Our target was shikimate kinase, the enzyme that phosphorylates shikimate on the route to the aromatic amino acids. The binder was a nanobody, a single antibody domain of 124 residues. Structures and binding changes alike were computed by a model, and nothing here was measured.

Target, shikimate kinase: MQSDQVRNIILVGFMASGKSSVARAISRRCHWPRIDADEEIVTRARKPISEIFKDSGEDAFRTLEREVVSDICSETGRIISPGGGSFMDEENRRVMLECGTVFYLSAQPETIHWRITRGNPNAPVRPLLGAGNPLARIKELLAERAPVYSQAHHKVETDGLTSDQVAQAILKICGPGIRQYI

Starting binder, nanobody: DVQLVESGGGLVHPGGSLRLSCAASGRTSSIYEMGWFRQAPGKDREFVAAINLEIDLIYYADSVQGRFTISRDNDKNSVYLQMNSLKPEDTAVYYCAASVFYEIGLKEEDYSYWGRGTQVTVSS

Both chains were numbered straight along the sequences shown, not by an antibody scheme. The target surface in question combined helices and loops. The helices supplied greasy residues such as Ile49, Phe53, Ile116 and Leu141, acids at Glu58 and Asp59, and bases at Arg137 and Arg145. The loops ran through Phe14 and Met15, the glycines Gly84 and Gly85, and the stretch from Pro127 to Asn133. For the starting binder, the model could not settle on a trustworthy arrangement against this surface.

## Step 1: p.Tyr59Glu and p.Tyr102Asp

The first swaps were p.Tyr59Glu in CDR2 and p.Tyr102Asp in CDR3. Together they were predicted to be deleterious, so the start remained the best design so far. Neither complex was placed reliably, so there were no contacts to compare. Perhaps replacing two broad aromatic rings with smaller, charged side chains cost useful packing, but the model could not show it.

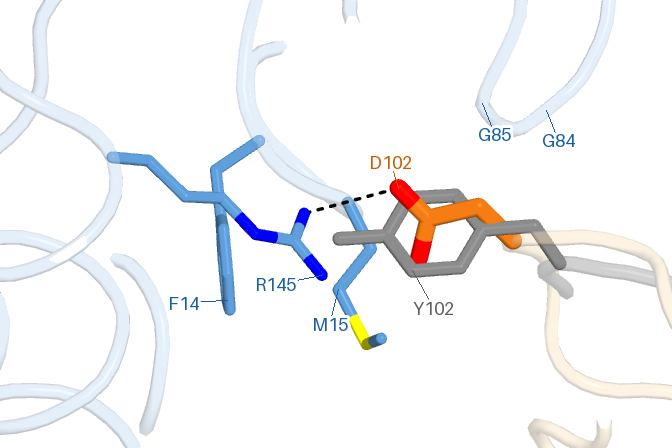
Binder p.Tyr102Asp, with the old side chain gray, the new one orange, and target residues including Met15, Gly84 and Gly85 blue. Throughout, dashed lines are the polar contacts of just the one model drawn; the text goes by what most predictions agree on, which may be fewer bonds.

## Step 2: p.Ser112Ala

Next came a single swap in CDR3, p.Ser112Ala, made on the starting design. Predicted affinity rose, and this became the best design so far. Ala112 now rested against the target's Ser50 and Phe53. Its small apolar methyl group may have suited Phe53, though without a reliable earlier arrangement we could not say what Ser112 had been doing.

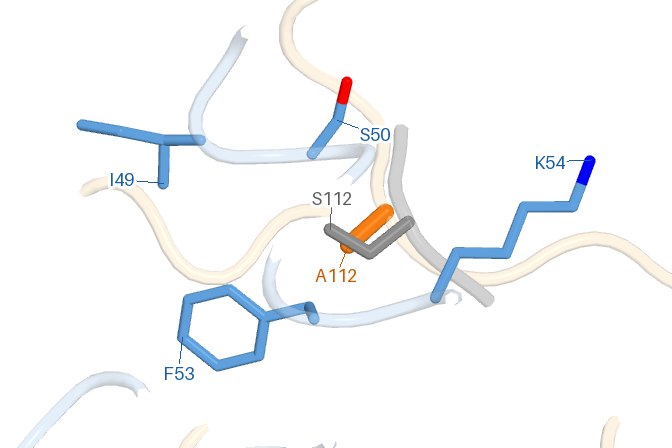
Binder p.Ser112Ala beside target residues Ser50, Phe53 and Lys54.

## Step 3: p.Asn52Arg and p.Phe101Leu

Two swaps followed: p.Asn52Arg in CDR2 and p.Phe101Leu in CDR3. The pair was predicted to bind more tightly and was carried forward. Asn52 had only grazed the target's Met15, and Arg52 held no lasting contact. At 101, both Phe and Leu packed against Ile49. Elsewhere, Gln65 gained packing on Leu128 and the Tyr102 side chain gained a hydrogen bond to the backbone of Met15, while Ser30, Ile55 and Tyr59 each lost a contact. Leu101 kept a greasy partner for Ile49 in a smaller form, which may have helped, but the two swaps were never separated.

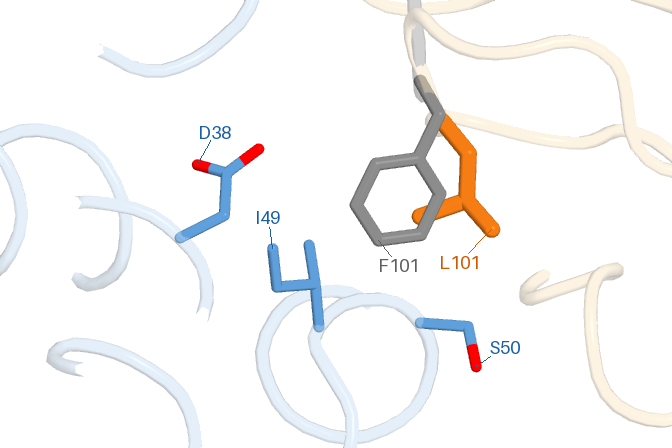
Binder p.Phe101Leu facing target residues Ile49 and Ser50.

## Step 4: p.Arg52Asn and p.Lys107Arg

This step returned position 52 to its original residue with p.Arg52Asn, and added p.Lys107Arg in CDR3. Predicted binding was weaker, and neither swap was kept. Residue 52 touched nothing steadily in either form. Arg107 gained packing on the target's Pro124, which Lys107 had lacked. Ile55 shifted from Arg137 towards Phe14, Met15 and Ile116, and Tyr102 lost its hydrogen bond to Met15. With gains and losses mixed, the contacts did not explain the result.

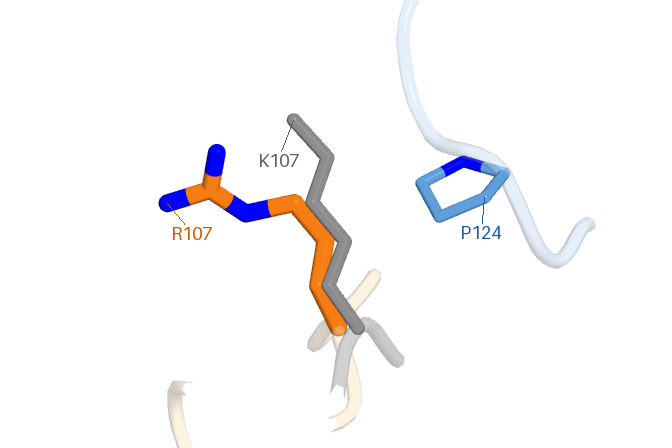
Binder p.Lys107Arg next to target residue Pro124.

## Step 5: p.Tyr102His and p.Tyr113Asp

Both swaps here sat in CDR3: p.Tyr102His and p.Tyr113Asp. Predicted affinity fell sharply, and the best design so far stood. In that design, Tyr102 packed on the target's Met15 and Gly84 and bonded to the Met15 backbone, while Tyr113 packed on Phe53. With both replaced, the model no longer placed the complex reliably. Losing aromatic surface at Phe53 may have contributed, but the pair did not tell us which swap mattered more.

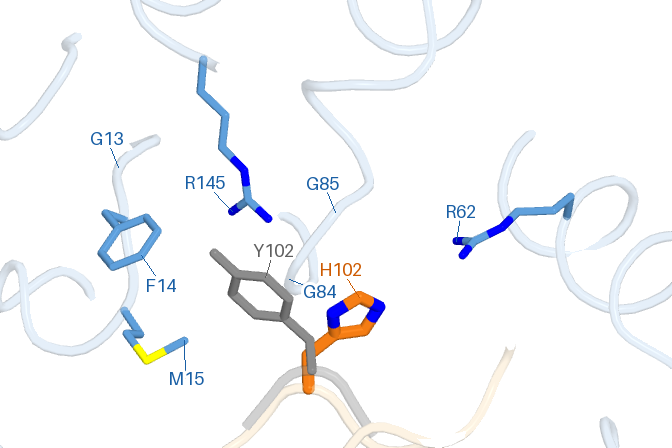
Binder p.Tyr102His near target residues Met15, Gly84 and Gly85.

## Step 6: p.Asp110Glu and p.Tyr113His

Again in CDR3, the swaps were p.Asp110Glu and p.Tyr113His. They were predicted to be deleterious together and were set aside. Residue 110 made the same slight contact with the target's Ser50 before and after. The visible change was at 113, where Tyr had packed on Phe53 and His merely brushed it. A smaller, more polar ring probably covered Phe53 less well, although Glu110 could not be cleared of blame.

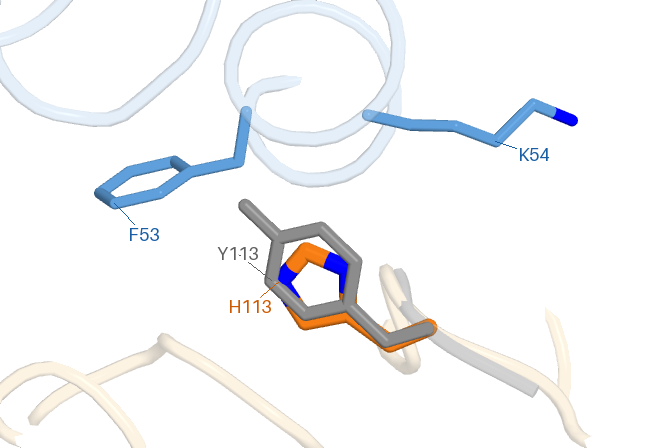
Binder p.Tyr113His against target residues Phe53 and Lys54.

## Step 7: p.Tyr102Glu

This time p.Tyr102Glu was made alone. The variant was predicted to bind more weakly, and Tyr102 stayed. Glu102 still packed on the target's Gly84, and its side chain bonded to the backbone of Gly85, but the packing and hydrogen bond at Met15 were gone. One new hydrogen bond apparently did not repay the loss of a large aromatic ring.

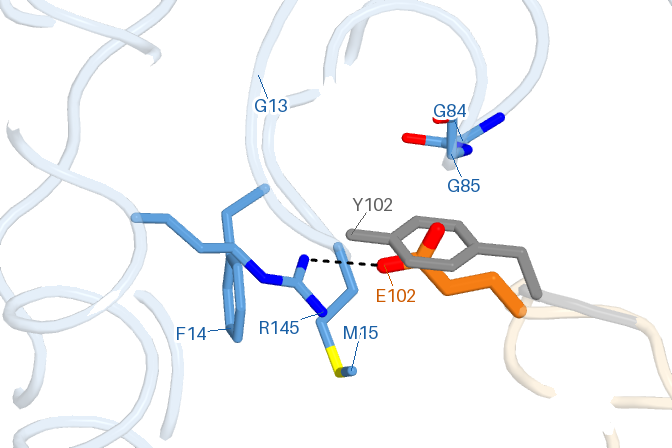
Binder p.Tyr102Glu with target residues Met15, Gly84 and Gly85.

## Step 8: p.Arg27Met and p.Asp110Gly

The swaps were p.Arg27Met in CDR1 and p.Asp110Gly in CDR3. Their combined effect was predicted to be neutral, and the best design so far was left unchanged. Arg27 had formed salt bridges with the target's Glu58 and Asp59; Met27 made no steady contact. Yet Thr28 picked up packing and a hydrogen bond at Glu58, and Ser30 packed on Phe53. Those gains may have offset the lost charge pairing. Position 110 kept its faint touch on Ser50.

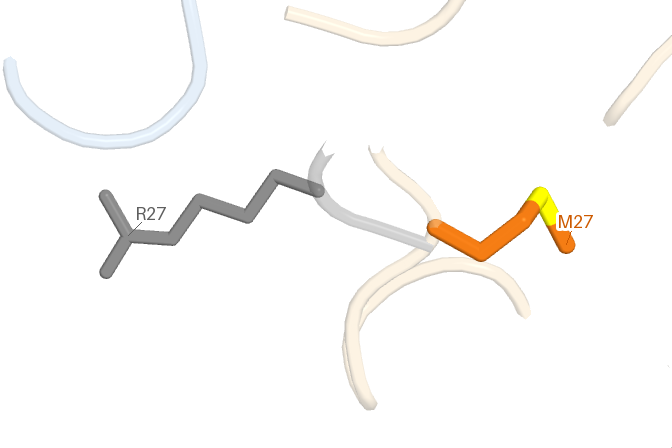
Binder p.Arg27Met, with the old binder laid onto the new pose and no target residue close enough to be drawn.

## Step 9: p.Arg27Lys and p.Tyr102His

Position 27 changed again, with p.Arg27Lys joined by p.Tyr102His. Predicted binding was weaker, and both were dropped. Lys27, still positive, kept the salt bridge to the target's Asp59 but not the one to Glu58. His102 packed on Gly84 and Gly85 and bonded to the Gly84 backbone, leaving Met15. His offers a smaller, more polar ring than Tyr, a plausible cost here, though the change at 27 may have shared in it.

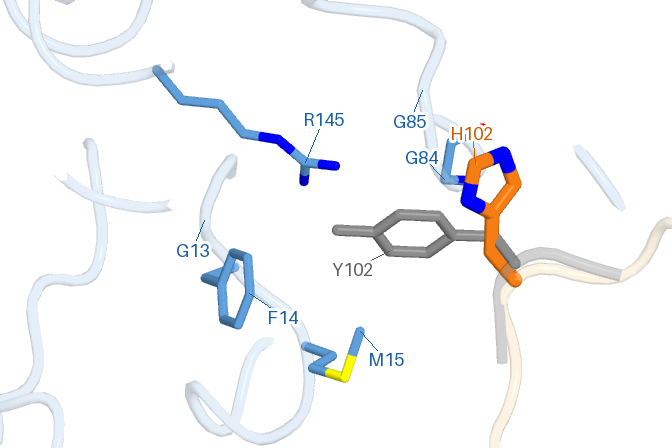
Binder p.Tyr102His by target residues Met15, Gly84 and Gly85.

## Step 10: p.Ser30Asp and p.Tyr59Met

Now p.Ser30Asp in CDR1 met p.Tyr59Met in CDR2. The double variant was predicted to bind much more weakly, and it was not kept. Ser30 had lightly touched the target's Phe53 and Glu58, and Tyr59 had packed on Pro127. Afterwards, no reliable arrangement was found. Asp30 would have brought a negative charge towards the like-charged Glu58, a possible penalty, but the share due to Met59 was unknown.

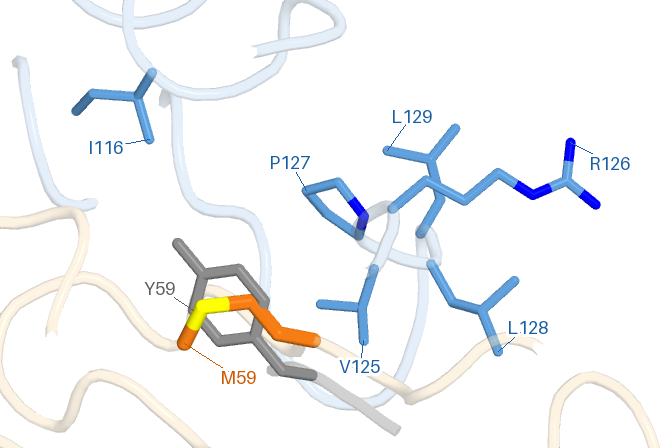
Binder p.Tyr59Met around target residues Pro127, Leu128 and Leu129.

## Step 11: p.Ile58Ala and p.Tyr102Glu

Here p.Ile58Ala in CDR2 was paired with p.Tyr102Glu. Predicted affinity fell, and the best design so far held its place. Ile58 had packed on the target's Gly130, whereas Ala58 formed a backbone-to-backbone hydrogen bond with Leu128. Glu102 repeated its step 7 contacts at Gly84 and Gly85. Since Glu102 alone had already been predicted to weaken binding, this result said little about Ala58.

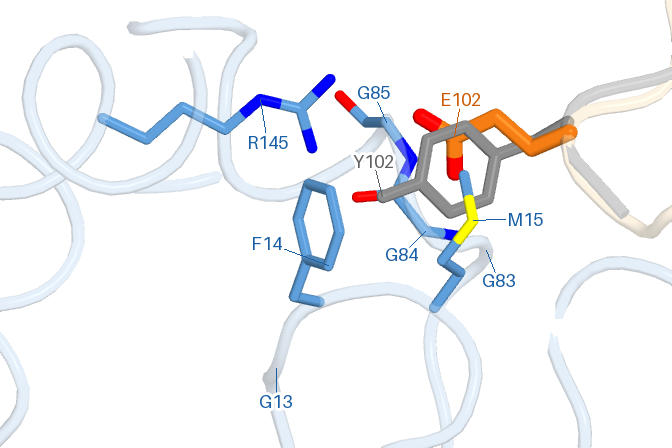
Binder p.Tyr102Glu at target residues Met15, Gly84 and Gly85, from the pair with p.Ile58Ala.

## Step 12: p.Tyr59Met and p.Tyr113Thr

Two tyrosines changed at once: p.Tyr59Met in CDR2 and p.Tyr113Thr in CDR3. The pair was predicted to be strongly deleterious, so both tyrosines remained. Met59 only skimmed the target's Pro127 and Leu128 where Tyr59 had packed on Pro127, and Thr113 lost Phe53 altogether. The loss of two aromatic surfaces was the likely reason, with no way to divide it between them.

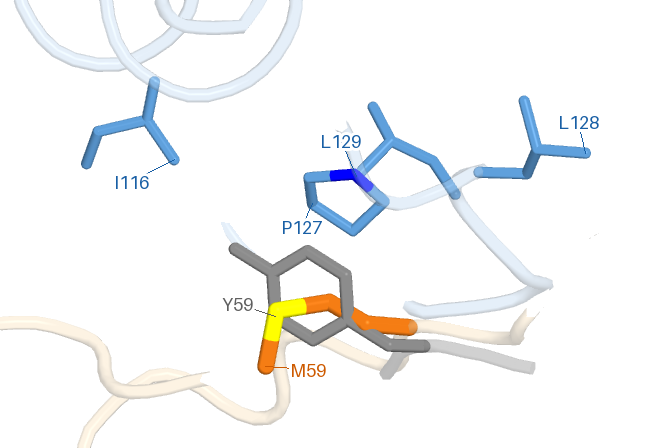
Binder p.Tyr59Met near target residues Pro127 and Leu128.

## Step 13: p.Leu57Tyr

A lone CDR2 swap, p.Leu57Tyr, came next. Predicted binding was weaker, and Leu57 stayed. The new ring kept the old packing on the target's Ile116 and Pro134 and added Thr117. However, Tyr59 lost Pro127 and Gln65 lost Leu128, while Ile58 gained Leu128. The bulkier side chain may have disturbed its neighbours more than it helped locally.

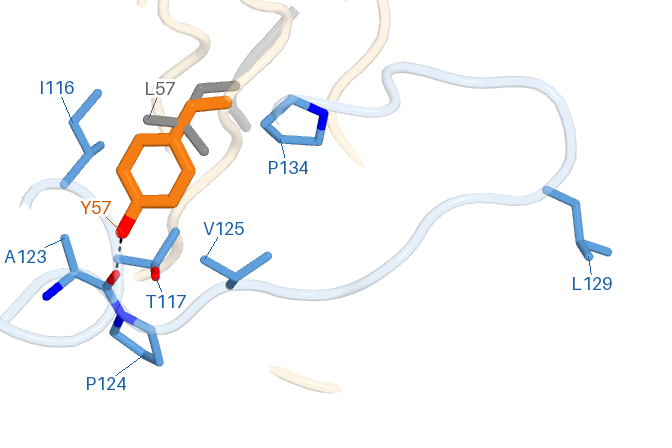
Binder p.Leu57Tyr among target residues Ile116, Thr117 and Pro134.

## Step 14: p.Leu57Val

The same position then received a smaller residue, p.Leu57Val, again alone. It was predicted to be deleterious, and Leu57 was retained once more. Val57 packed on the target's Ile116, Thr117 and Pro134, one partner more than Leu57 had. The contact list therefore did not explain the drop; less greasy surface on the shorter side chain was one possibility.

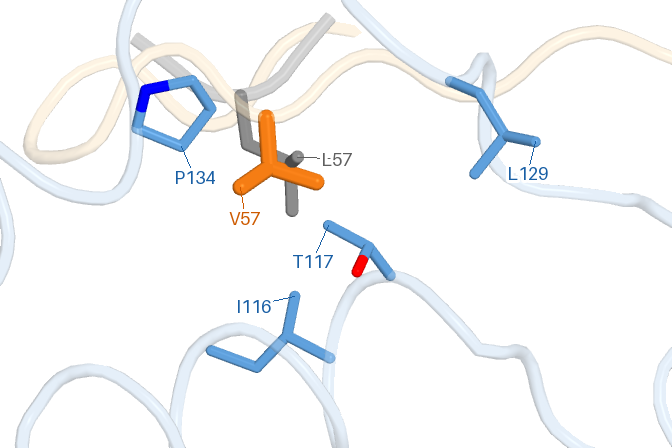
Binder p.Leu57Val among target residues Ile116, Thr117 and Pro134.

## Step 15: p.Tyr32Lys and p.Ala112Ser

This step combined p.Tyr32Lys in CDR1 with p.Ala112Ser, which restored the original residue in CDR3. Predicted affinity rose, and the pair entered the best design so far. Position 32 had no steady target contact in either form. Ala112 had packed on the target's Ser50; Ser112 packed on Ser50 and Lys54, and its side chain bonded to the Ser50 backbone. That polar contact may have helped, but Lys32 came along too, so the credit stayed shared.

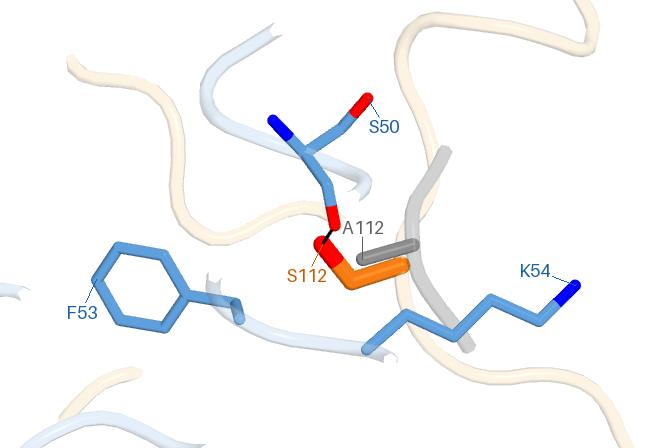
Binder p.Ala112Ser beside target residues Ser50 and Lys54.

## Step 16: p.Ile55Val and p.Asp56Pro

Neighbouring CDR2 residues changed together: p.Ile55Val and p.Asp56Pro. Predicted affinity fell sharply, and both were rejected. Ile55 had packed on the target's Arg137 and Ile138; Val55 packed on Met15, Pro134 and Ile138. Asp56 had packed on Arg137, and Pro56 touched Pro134 as well. Away from the swaps, Glu54 lost its packing on Leu141 and Asp1 lost Gly57. Removing Asp56's negative charge beside Arg137 may have hurt, though the two swaps were not separated.

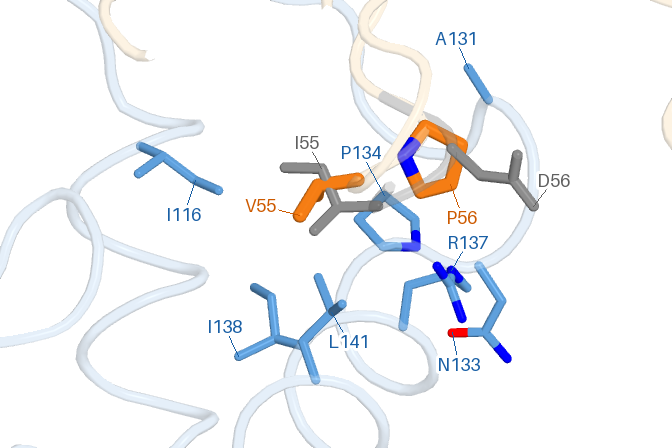
Binder p.Ile55Val and p.Asp56Pro over target residues Pro134, Arg137 and Ile138.

## Step 17: p.Glu54Leu

One CDR2 swap, p.Glu54Leu, was tested by itself. It was predicted to bind far more weakly, and Glu54 stayed. Glu54 had packed on the target's Leu141 and formed a salt bridge with Arg145, while its backbone bonded to Arg137. With Leu54, the model lost its reliable arrangement. An uncharged side chain cannot pair with Arg145, which probably mattered.

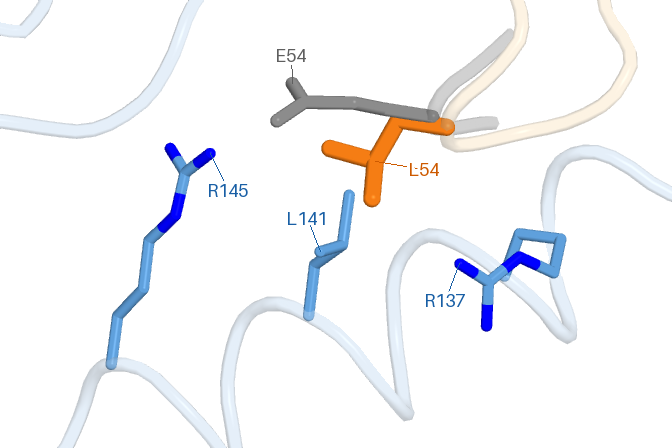
Binder p.Glu54Leu, laid onto the earlier design's pose, with target residues Arg137, Leu141 and Arg145.

## Step 18: p.Asp56Ile and p.Leu101Trp

The last swaps were p.Asp56Ile in CDR2 and p.Leu101Trp in CDR3. Together they were predicted to be severely deleterious, and neither was adopted. Asp56 had packed on the target's Arg137 and Leu101 on Ile49; afterwards the complex was not placed reliably. Trp101 may have been too bulky for the space Leu101 filled, but Ile56 also removed a charge near Arg137.

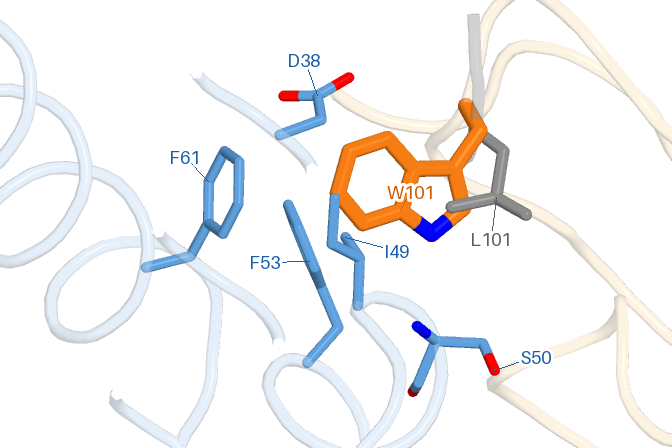
Binder p.Leu101Trp, laid onto the earlier design's pose, with target residues Ile49, Ser50 and Phe53.

## What this target wanted

The overall best was the design from step 15, predicted to bind far more tightly than the start. It differed from the start by Lys32, Arg52 and Leu101; position 112 had returned to Ser. Confidence in its modelled interface was moderate.

Final binder, nanobody: DVQLVESGGGLVHPGGSLRLSCAASGRTSSIKEMGWFRQAPGKDREFVAAIRLEIDLIYYADSVQGRFTISRDNDKNSVYLQMNSLKPEDTAVYYCAASVLYEIGLKEEDYSYWGRGTQVTVSS

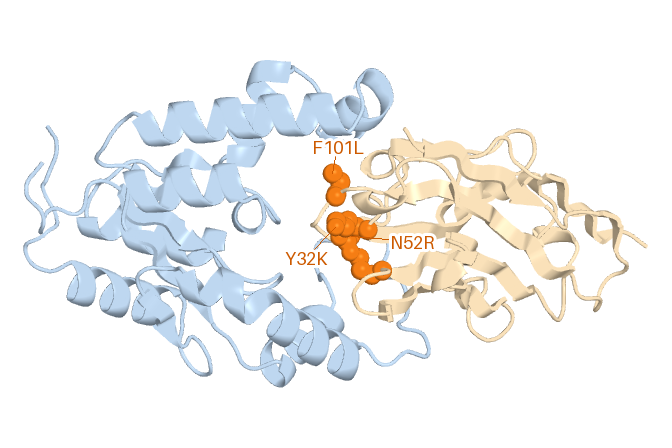
The whole final complex, with the target pale blue, the binder pale orange, and side chains differing from the start as orange spheres.

The clearest lesson came from CDR2. The predictions favored an acid at 54, facing the target's Arg145, and Leu at 57, where both a larger and a smaller residue fared worse alone. They also favored keeping Asp56 near Arg137 and Ile55 beside it, though those two were only tested in combinations.

Aromatic residues formed the second theme. Tyr102 was preferred over Glu in a direct test, and swaps to Asp or His fared worse in company. In the final model it packed on the target's Gly84 and Gly85 rather than Met15, so contact with Met15 was not essential. Tyr59 over Pro127 and Leu129, and Tyr113 on Phe53, looked valuable too, but their replacements always came in pairs.

For the greasy patch at Ile49, the predictions leaned towards Leu101, with Phe and Trp less favored in paired tests. At 112, small residues were accepted: Ala helped in one setting, and Ser returned alongside Lys32 in another. Arg27 could reach Glu58 and Asp59, yet losing that salt bridge together with Asp110 was predicted to be neutral, so it seemed less critical. The gains that came with Arg52 and Lys32 had no direct contact to explain them.

For a new binder here, then, the predictions favor acids facing the arginines, a mid-sized greasy residue at 57, and tyrosines over the glycine loop, Pro127 and Phe53. They advise against uncharged residues at 54, and against trading those tyrosines for small or charged side chains.